# Mutating a minibinder against a cupin domain-containing protein

Target, a cupin domain-containing protein: MQVFDLKAMKAYSYEERDKNVFYKAKEFKARIIELQAGGEMPTCEMASYVIFYVIEGAAEVRVNQEIINIKEGQCLITEPATLSMRTNDGVKIMGIQVVKS

Starting binder, 77 residues: GEINLGPDMTLDDLRRAFREAQRNMRVIRSPASSPREYRRAYERNEEIYDAFFRNMGKNPEFARAFRALVAEAERRR

Predicted complex (target, then binder):
């Protein structure tokens, strides 16, 4: 059992997203995603269910052909899909990838 | 030969890895795949996409080529 202080955690730039994984199990992987104002998460075809919890800020998330806005305190859960994200003012997100069994 | 997923991926490595990632997605989506086959394909695609993003941050030509492949793939969906 571990407790993580998400607001205090620092994130590397998204190009180094593999360094932002703070918990990895067989069943899921958790990472911090932090994008500066005007920043983006490039398109990725996700092989797993994805959970995005917004710690701070707001983002526009593209899920396949749909555009969804999420903000602080909101949680987006999606089945495997093509995802991308952008932010006008910056965003900090906990991303969880849940492996199907 | 093997696809170079290092920090100096060529555009050929990009195209080959993108095709491999698409093949892996077919395994992932198939109800016939075993749990082991699913996990292997999933883990490989995580590795491929980590490499894509690392190379995109260093190489504008790579980033443009990646975005073009994504756009093409989205048109075919």
């Amino acid at each position: 059992m571990q407790v993580f202080d998400l607001k205090a955690m620092k994130a590397y730039s998204y190009e180094e997203r593999d360094k932002n994984v703070f918990y990895k199990a067989k069943e899921f992987k958790a990472r911090i995603i932090e994008l500066q104002a005007g920043g983006e998460m490039p398109t990725c075809e996700m092989a797993s269910y994805v959970i995005f919890y917004v710690i701070e800020g707001a983002a526009e998330v593209r899920v396949n052909q749909e555009i969804i806005n999420i903000k602080e305190g909101q949680c987006l859960i999606t089945e495997p899909a093509t995802l991308s994200m952008r932010t006008n003012d910056g965003v900090k997100i906990m991303g969880i990838q849940v492996v199907k069994s | 030969g093997e696809i170079n997923l290092g920090p100096d991926m060529t555009l050929d490595d990009l195209r080959r890895a993108f095709r491999e990632a698409q093949r892996n997605m077919r395994v992932i989506r198939s109800p016939a795949s075993s749990p082991r086959e699913y996990r292997r394909a999933y883990e490989r695609n995580e590795e491929i996409y980590d490499a894509f993003f690392r190379n995109m941050g260093k190489n504008p030509e790579f980033a443009r080529a990646f975005r073009a492949l994504v756009a093409e793939a989205e048109r075919r969906r």

The binder has three helices, and helix 2 lies along the site. It meets nonpolar target groups around P42, C44, A47 and V99, and charged ones at R17, D18, K29 and R31. Helix 1 sits by target E45 and A47, and helix 3 by target E40, T43 and R62.

All structures and binding effects here are computed, and none has been measured. Each step mutates the reference, meaning the best design so far, and is compared with it.

## Step 1: F to Y at position 66

F66, in binder helix 3, only grazes target T43. The Y66 variant should, by prediction, bind more tightly than the starting design, and it becomes the reference.

The added hydroxyl can hydrogen-bond to the backbone of target T43, which probably explains the gain, although binder Y38 loses its bond to the backbone of target A47.

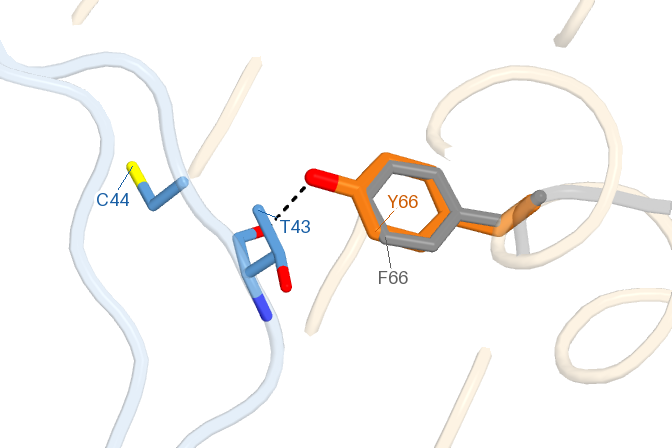
F to Y at position 66 beside target T43 and C44, with the old side chain gray, the new one orange and target residues blue. These views use one predicted model apiece and draw its polar contacts as dashes; the text follows the consensus of the predictions, so the two can differ.

## Step 2: E to D at position 46, Y to F at position 49

In binder helix 2, E46 forms salt bridges with target K29 and R31 and a hydrogen bond with Q97, while Y49 packs against target C44. For this variant, we'd expect weaker binding than the reference's, and it is dropped.

F49 still meets target C44, but the shorter D46 keeps only the bridge to target K29. The lost polar contacts are the likelier cause.

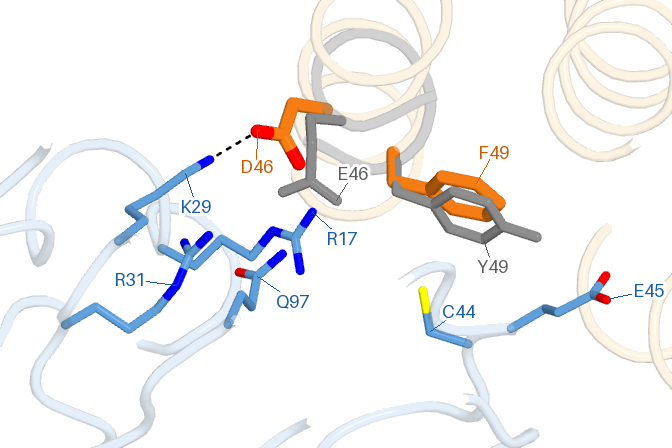
E to D at position 46 and Y to F at position 49, with target K29, R31, C44 and Q97.

## Step 3: Y to F at position 49

This mutation on its own removes the hydroxyl from the binder ring lying against target C44. The computed result is about the same binding, so the reference stays.

F49 makes the same contact, suggesting that the hydroxyl adds little. That points to D46 as the cost in step 2.

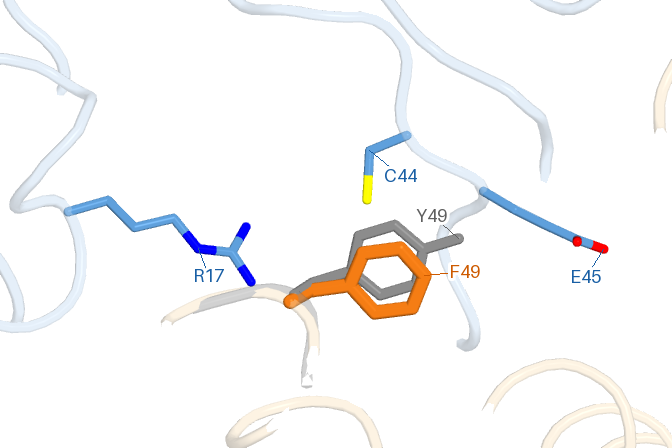
Y to F at position 49, with target R17, C44 and E45.

## Step 4: I to V at position 28, Y to F at position 49

I28, in binder helix 1, rests on target A47, and Y49 on target C44. Following these mutations, the modelled complex shows improved binding, and both are carried forward.

V28 touches target A47 and P80, and its backbone hydrogen-bonds to target K100. F49 adds contact with target E45. Binder M25 gains target M46 and binder Y38 regains its A47 bond, while binder R29 and Y42 lose polar links to target E45 and Q97, respectively. Since F49 alone changes little, the smaller valine probably drives the gain, perhaps by letting helix 1 settle closer.

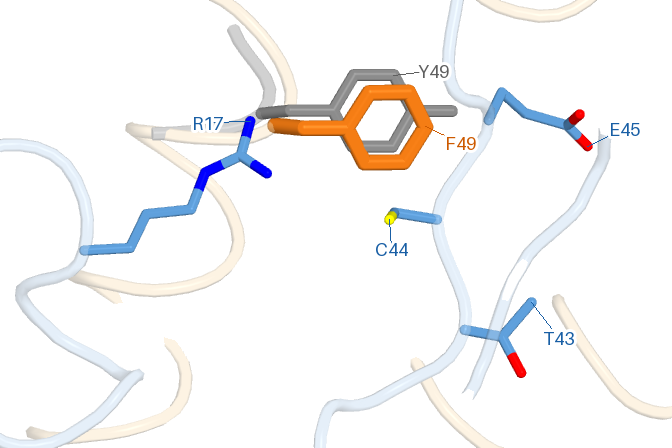
Y to F at position 49, with target T43, C44 and E45.

## Step 5: M to K at position 25, R to L at position 39

Binder M25, in helix 1, lies against target E45, M46, A47 and P80. Binder R39, in helix 2, touches target K26 and V99 and hydrogen-bonds to the K26 backbone. The variant is predicted to bind far less tightly and is dropped.

No reliable bound structure emerges. Lysine would bring charge into a largely nonpolar patch, and leucine cannot make arginine's side-chain hydrogen bonds, so either could be responsible.

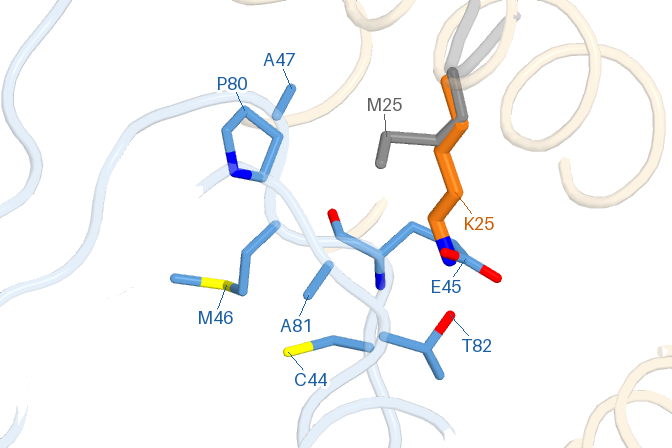
M to K at position 25, laid onto the reference's pose, with target M46, A47 and P80.

## Step 6: Y to M at position 66, R to M at position 77

Binder Y66 hydrogen-bonds to the backbone of target T43, and R77, at the binder's tail, now pairs with target E45. We'd expect much weaker binding, so the reference stands.

The variant's placement is uncertain. Methionine can replace neither polar interaction, a plausible reason for the drop.

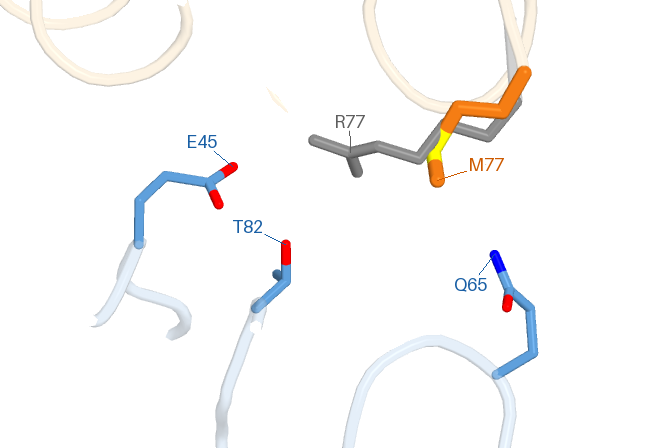
R to M at position 77, laid onto the reference's pose, with target E45 and T82.

## Step 7: D to E at position 50

D50, in binder helix 2, forms a salt bridge with target R17 and sits near the like-charged target D18. The calculation gives weaker binding, and aspartate stays.

E50 keeps the bridge but now presses against both target residues, and binder R54 loses its backbone hydrogen bond to target E15. The extra methylene may crowd a spot where another acid is already close.

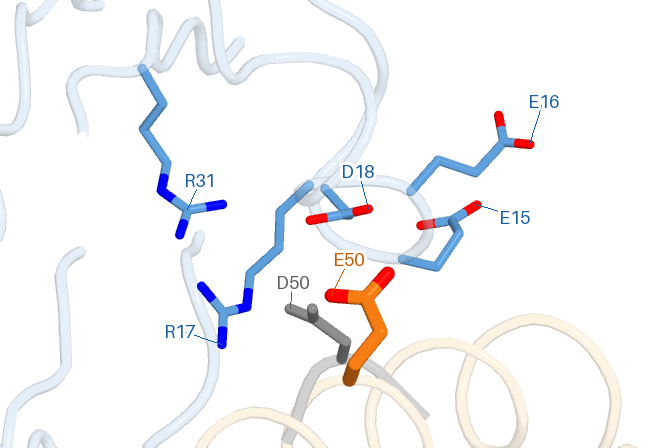
D to E at position 50, with target E15, R17 and D18.

## Step 8: Y to F at position 38, N to E at position 45

In binder helix 2, Y38 packs against target V99 and K100 and hydrogen-bonds to the backbones of A47 and K100. Binder N45 lightly brushes target E45 and A47. After these mutations, predicted binding is severely impaired, and neither is kept.

The complex cannot be modelled with confidence. Losing the hydroxyl may matter, as may placing an acid next to target E45.

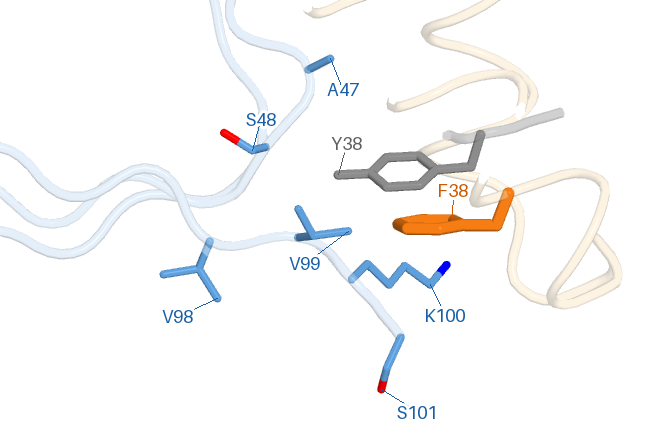
Y to F at position 38, with target A47, V99 and K100.

## Step 9: E to A at position 46, R to K at position 77

Binder E46 here bridges target R17, K29 and R31 and hydrogen-bonds to Q97, while binder R77 pairs with target E45. The variant should, as modelled, bind far less tightly, and it is set aside.

There is no dependable pose to inspect. Lysine preserves the charge at 77, whereas alanine leaves a basic cluster without its acid. That makes A46 the stronger suspect, though it is not tested alone.

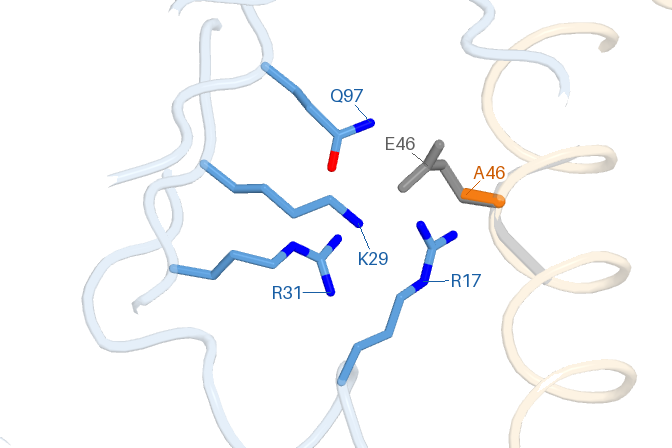
E to A at position 46, laid onto the reference's pose, with target R17, K29, R31 and Q97.

## Step 10: R to T at position 39, N to Y at position 45

Binder R39 contacts target K26 and V99, and binder N45 skims target E45 and A47. We'd expect binding far below the reference's, and both mutations are dropped.

The bound arrangement is unresolved. Threonine may be too short to reach the backbone of target K26, and tyrosine too bulky for the space at 45.

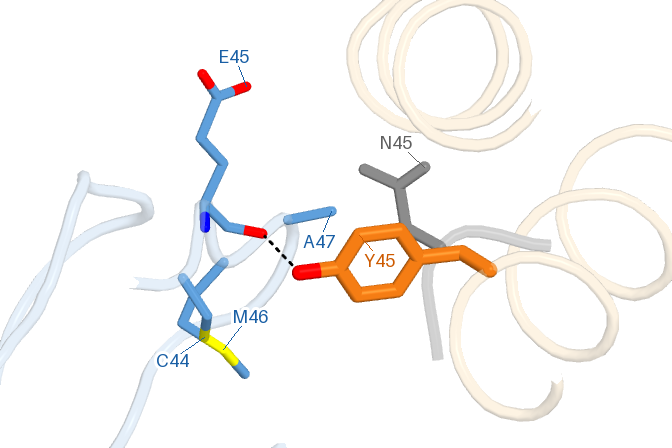
N to Y at position 45, with target C44, E45, M46 and A47.

## Step 11: Y to L at position 42, E to Y at position 74

Y42, in binder helix 2, covers target A47, S48 and V99. E74, in helix 3, makes only slight contact with target T43. Computed binding is much weaker, and the reference is unchanged.

L42 keeps the same neighbors, and Y74 packs against target T43 and T82 and hydrogen-bonds to target E45. Binder E46 loses its bridge to target R17, but the contacts do not readily explain so large a drop.

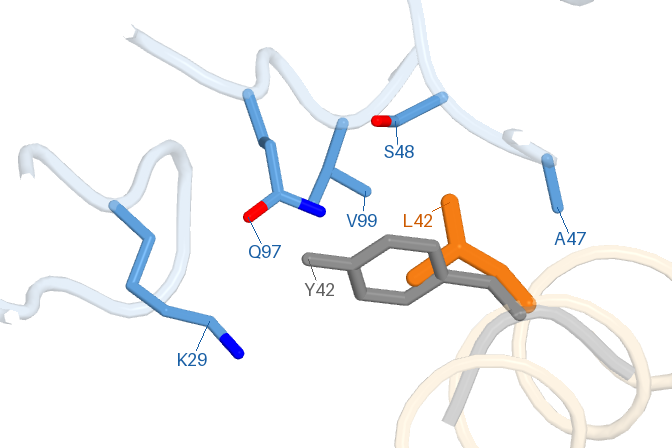
Y to L at position 42, with target A47, S48 and V99.

## Step 12: R to E at position 36, E to D at position 46

R36, in binder helix 2, has no lasting contact with the target. Binder E46 engages target R17, K29, R31 and Q97. Following these mutations, the complex shows improved predicted binding, and the variant becomes the reference.

E36 also stays clear of the target. D46 gives up target R17 but, unlike in step 2, holds K29, R31 and Q97. Binder N45 gains a hydrogen bond to the backbone of target E45 and packs against target A47. Binder Y42 trades target A47 for Q97, and binder Y38 loses target A47 and V99.

Aspartate's effect seems to depend on its surroundings, which now include V28 and E36. E36 might favor nearby target lysines at long range, but neither new mutation can be credited alone.

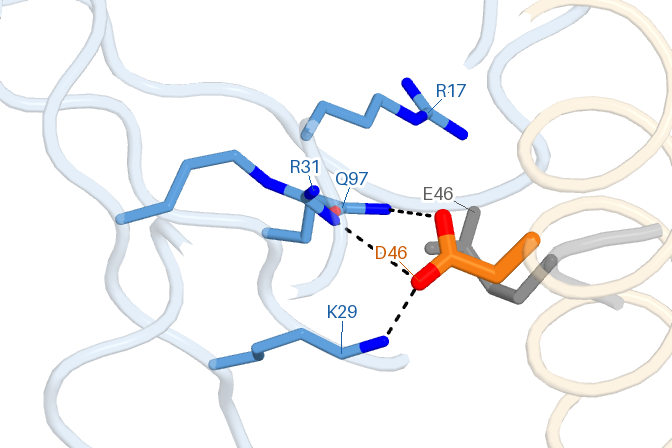
E to D at position 46, with target R17, K29, R31 and Q97.

## Step 13: V to E at position 28, Y to D at position 38

Binder V28 sits against target A47 and P80, with a backbone bond to K100. Binder Y38 now rests on target K100 and S101. The variant is predicted to bind far less tightly and is not kept.

It finds no convincing placement. Both mutations replace packing surface with a carboxylate, which is costly to bury.

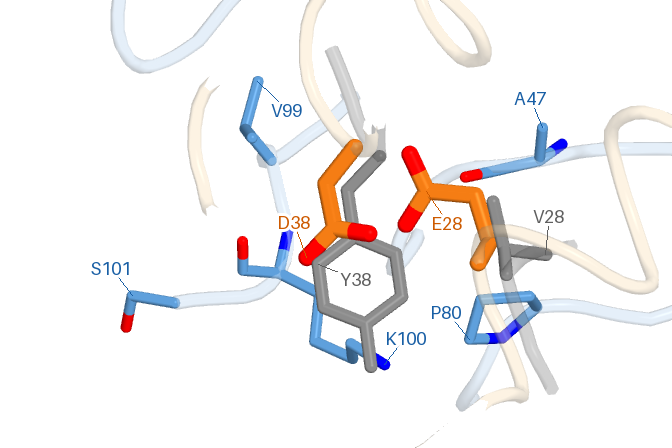
V to E at position 28 and Y to D at position 38, with target A47, P80, K100 and S101.

## Step 14: R to E at position 39, R to Q at position 54

Binder R39 bonds to the backbone of target K26 despite their like charges. R54, in binder helix 2, forms a salt bridge with target D18. We'd expect much weaker binding, so both arginines stay.

E39 hardly reaches target K26, and Q54 only brushes target E15. Binder D50 gains a bridge to target R31 and binder Y38 recovers target A47 and V99, apparently too little to offset the arginines' lost contacts.

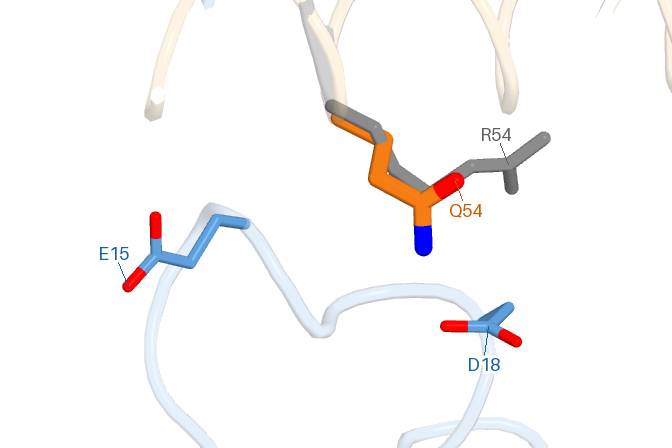
R to Q at position 54, with target E15 and D18.

## Step 15: V to Y at position 28, M to V at position 56

Binder V28 lies against target A47 and P80, and M56, in binder helix 2, against target P42. The computed effect is far weaker binding, and the variant is dropped.

Y28 packs against target A47, P80 and K100 and bonds to the A47 backbone, but the backbone bond to K100 is gone. V56 has no lasting target contact, and binder R67 loses its bridge to target E40. A bulky ring may shift the binder, while valine at 56 seems too short.

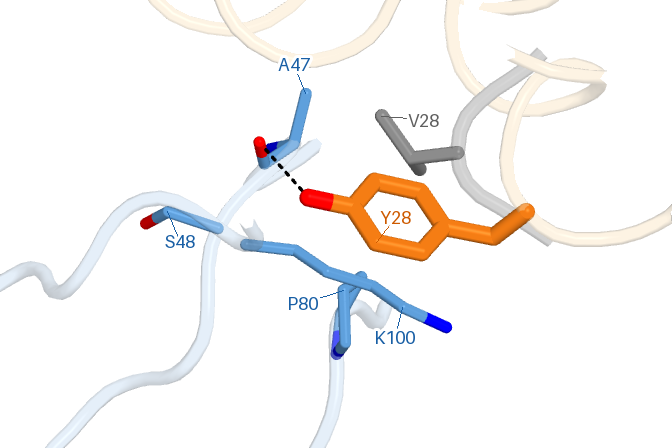
V to Y at position 28, with target A47, P80 and K100.

## Step 16: R to L at position 54, G to S at position 57

Binder R54 pairs with target D18, and G57, further along helix 2, just touches target E15. With these mutations, modelled binding is severely impaired, and the reference stands.

Both new residues only graze target E15. Among other shifts, binder M25 loses target P80 and A81. As in step 14, the bridge to target D18 disappears, which suggests that it matters, though R54 never changes alone.

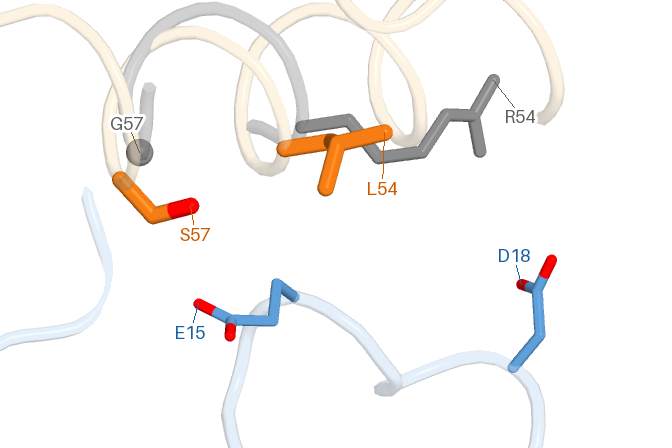
R to L at position 54 and G to S at position 57, with target E15 and D18.

## Step 17: Y to F at position 38, F to I at position 53

Binder Y38 rests on target K100 and S101. F53, in binder helix 2, sits among target Y14, R17 and P42. The variant should, by prediction, bind far less tightly, and it is dropped.

F38 touches target V99 and K100, and I53 keeps the old partners and adds target E15. However, binder V28 and R39 lose their hydrogen bonds to target K100 and K26. A branched side chain may fill the site at 53 less well than a flat ring, but F38 could share the blame.

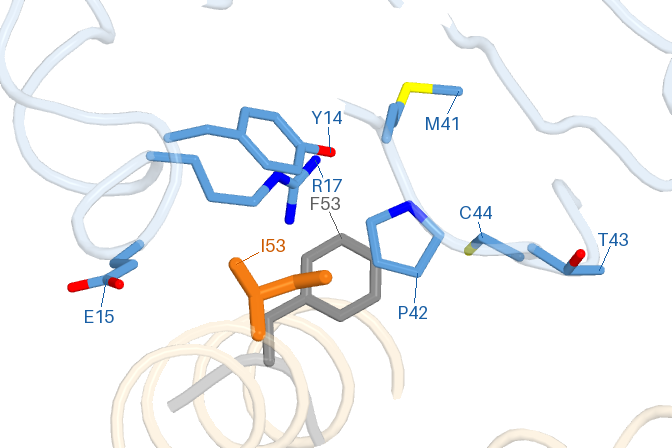
F to I at position 53, with target Y14, E15, R17 and P42.

## Step 18: F to N at position 53, G to K at position 57

Binder F53 packs against target Y14, R17 and P42, and binder G57 lies just within reach of target E15. We'd expect much weaker binding, and neither mutation is kept.

No trustworthy pose is obtained. Asparagine would remove much of the nonpolar surface at 53, and lysine may not fit where glycine does.

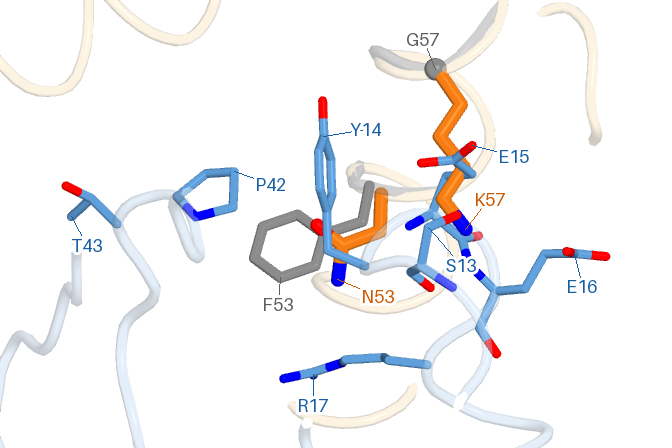
F to N at position 53 and G to K at position 57, laid onto the reference's pose, with target Y14, E15, R17 and P42.

## Step 19: A to I at position 41, F to Y at position 53

A41, in binder helix 2, lightly touches target A47, and binder F53 lies against target Y14, R17 and P42. Computed binding is far weaker, so the reference stays.

The placement is again uncertain. Both mutations add bulk, and either the isoleucine or the new hydroxyl could be hard to accommodate.

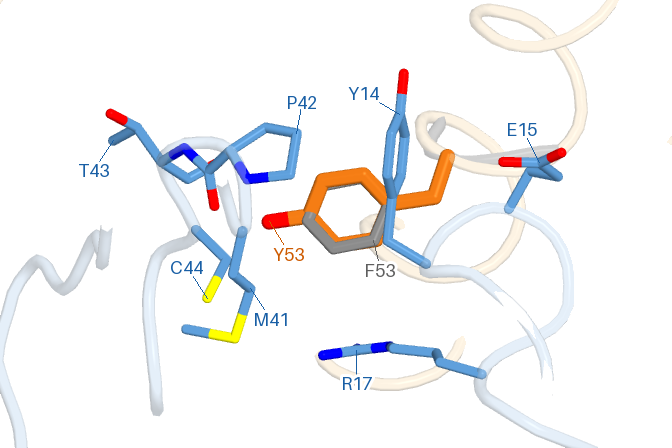
F to Y at position 53, laid onto the reference's pose, with target Y14, R17 and P42.

## The resulting design

The best design comes from step 12 and carries V28, E36, D46, F49 and Y66. Its interface is modelled with confidence, and its predicted binding is far better than the starting binder's.

Final binder: GEINLGPDMTLDDLRRAFREAQRNMRVVRSPASSPEEYRRAYERNDEIFDAFFRNMGKNPEFARAYRALVAEAERRR

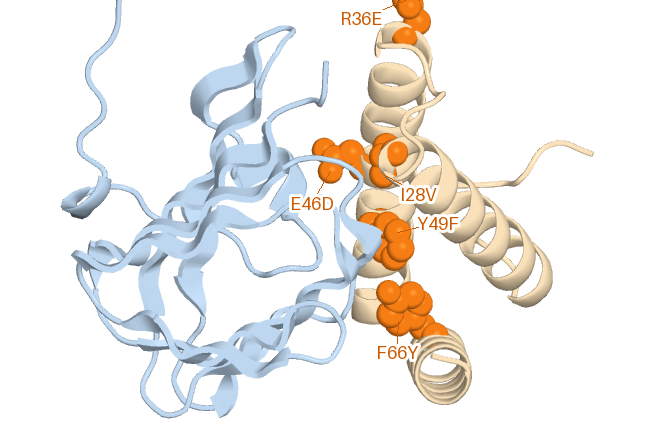
The whole final complex, with the target pale blue, the binder pale orange and side chains that differ from the start as orange spheres.

## What this target wants from a binder

The predictions favor nonpolar packing along helices 1 and 2: binder M25 and a compact V28 by target A47 and P80, an aromatic ring at 49 on target C44, and binder F53 and M56 around target P42. Binder Y38 and Y42 cover the target's C-terminal stretch.

They also favor polar groups of the right reach. An acid at binder position 46 should engage target K29, R31 and Q97 together, and aspartate suits position 50 opposite target R17. Binder Y66, R39 and N45 bond to the target backbone at T43, K26 and E45, while binder R54, R67 and R77 pair with target D18, E40 and E45.

The predictions disfavor lengthening the acid at 50. They also argue against charge at 25, 28 or 38, extra bulk at 28, 41, 45 or 57, and replacing F53 or the arginines at 39, 54 and 77. These latter cautions rest on paired mutations, so the share of each position remains uncertain.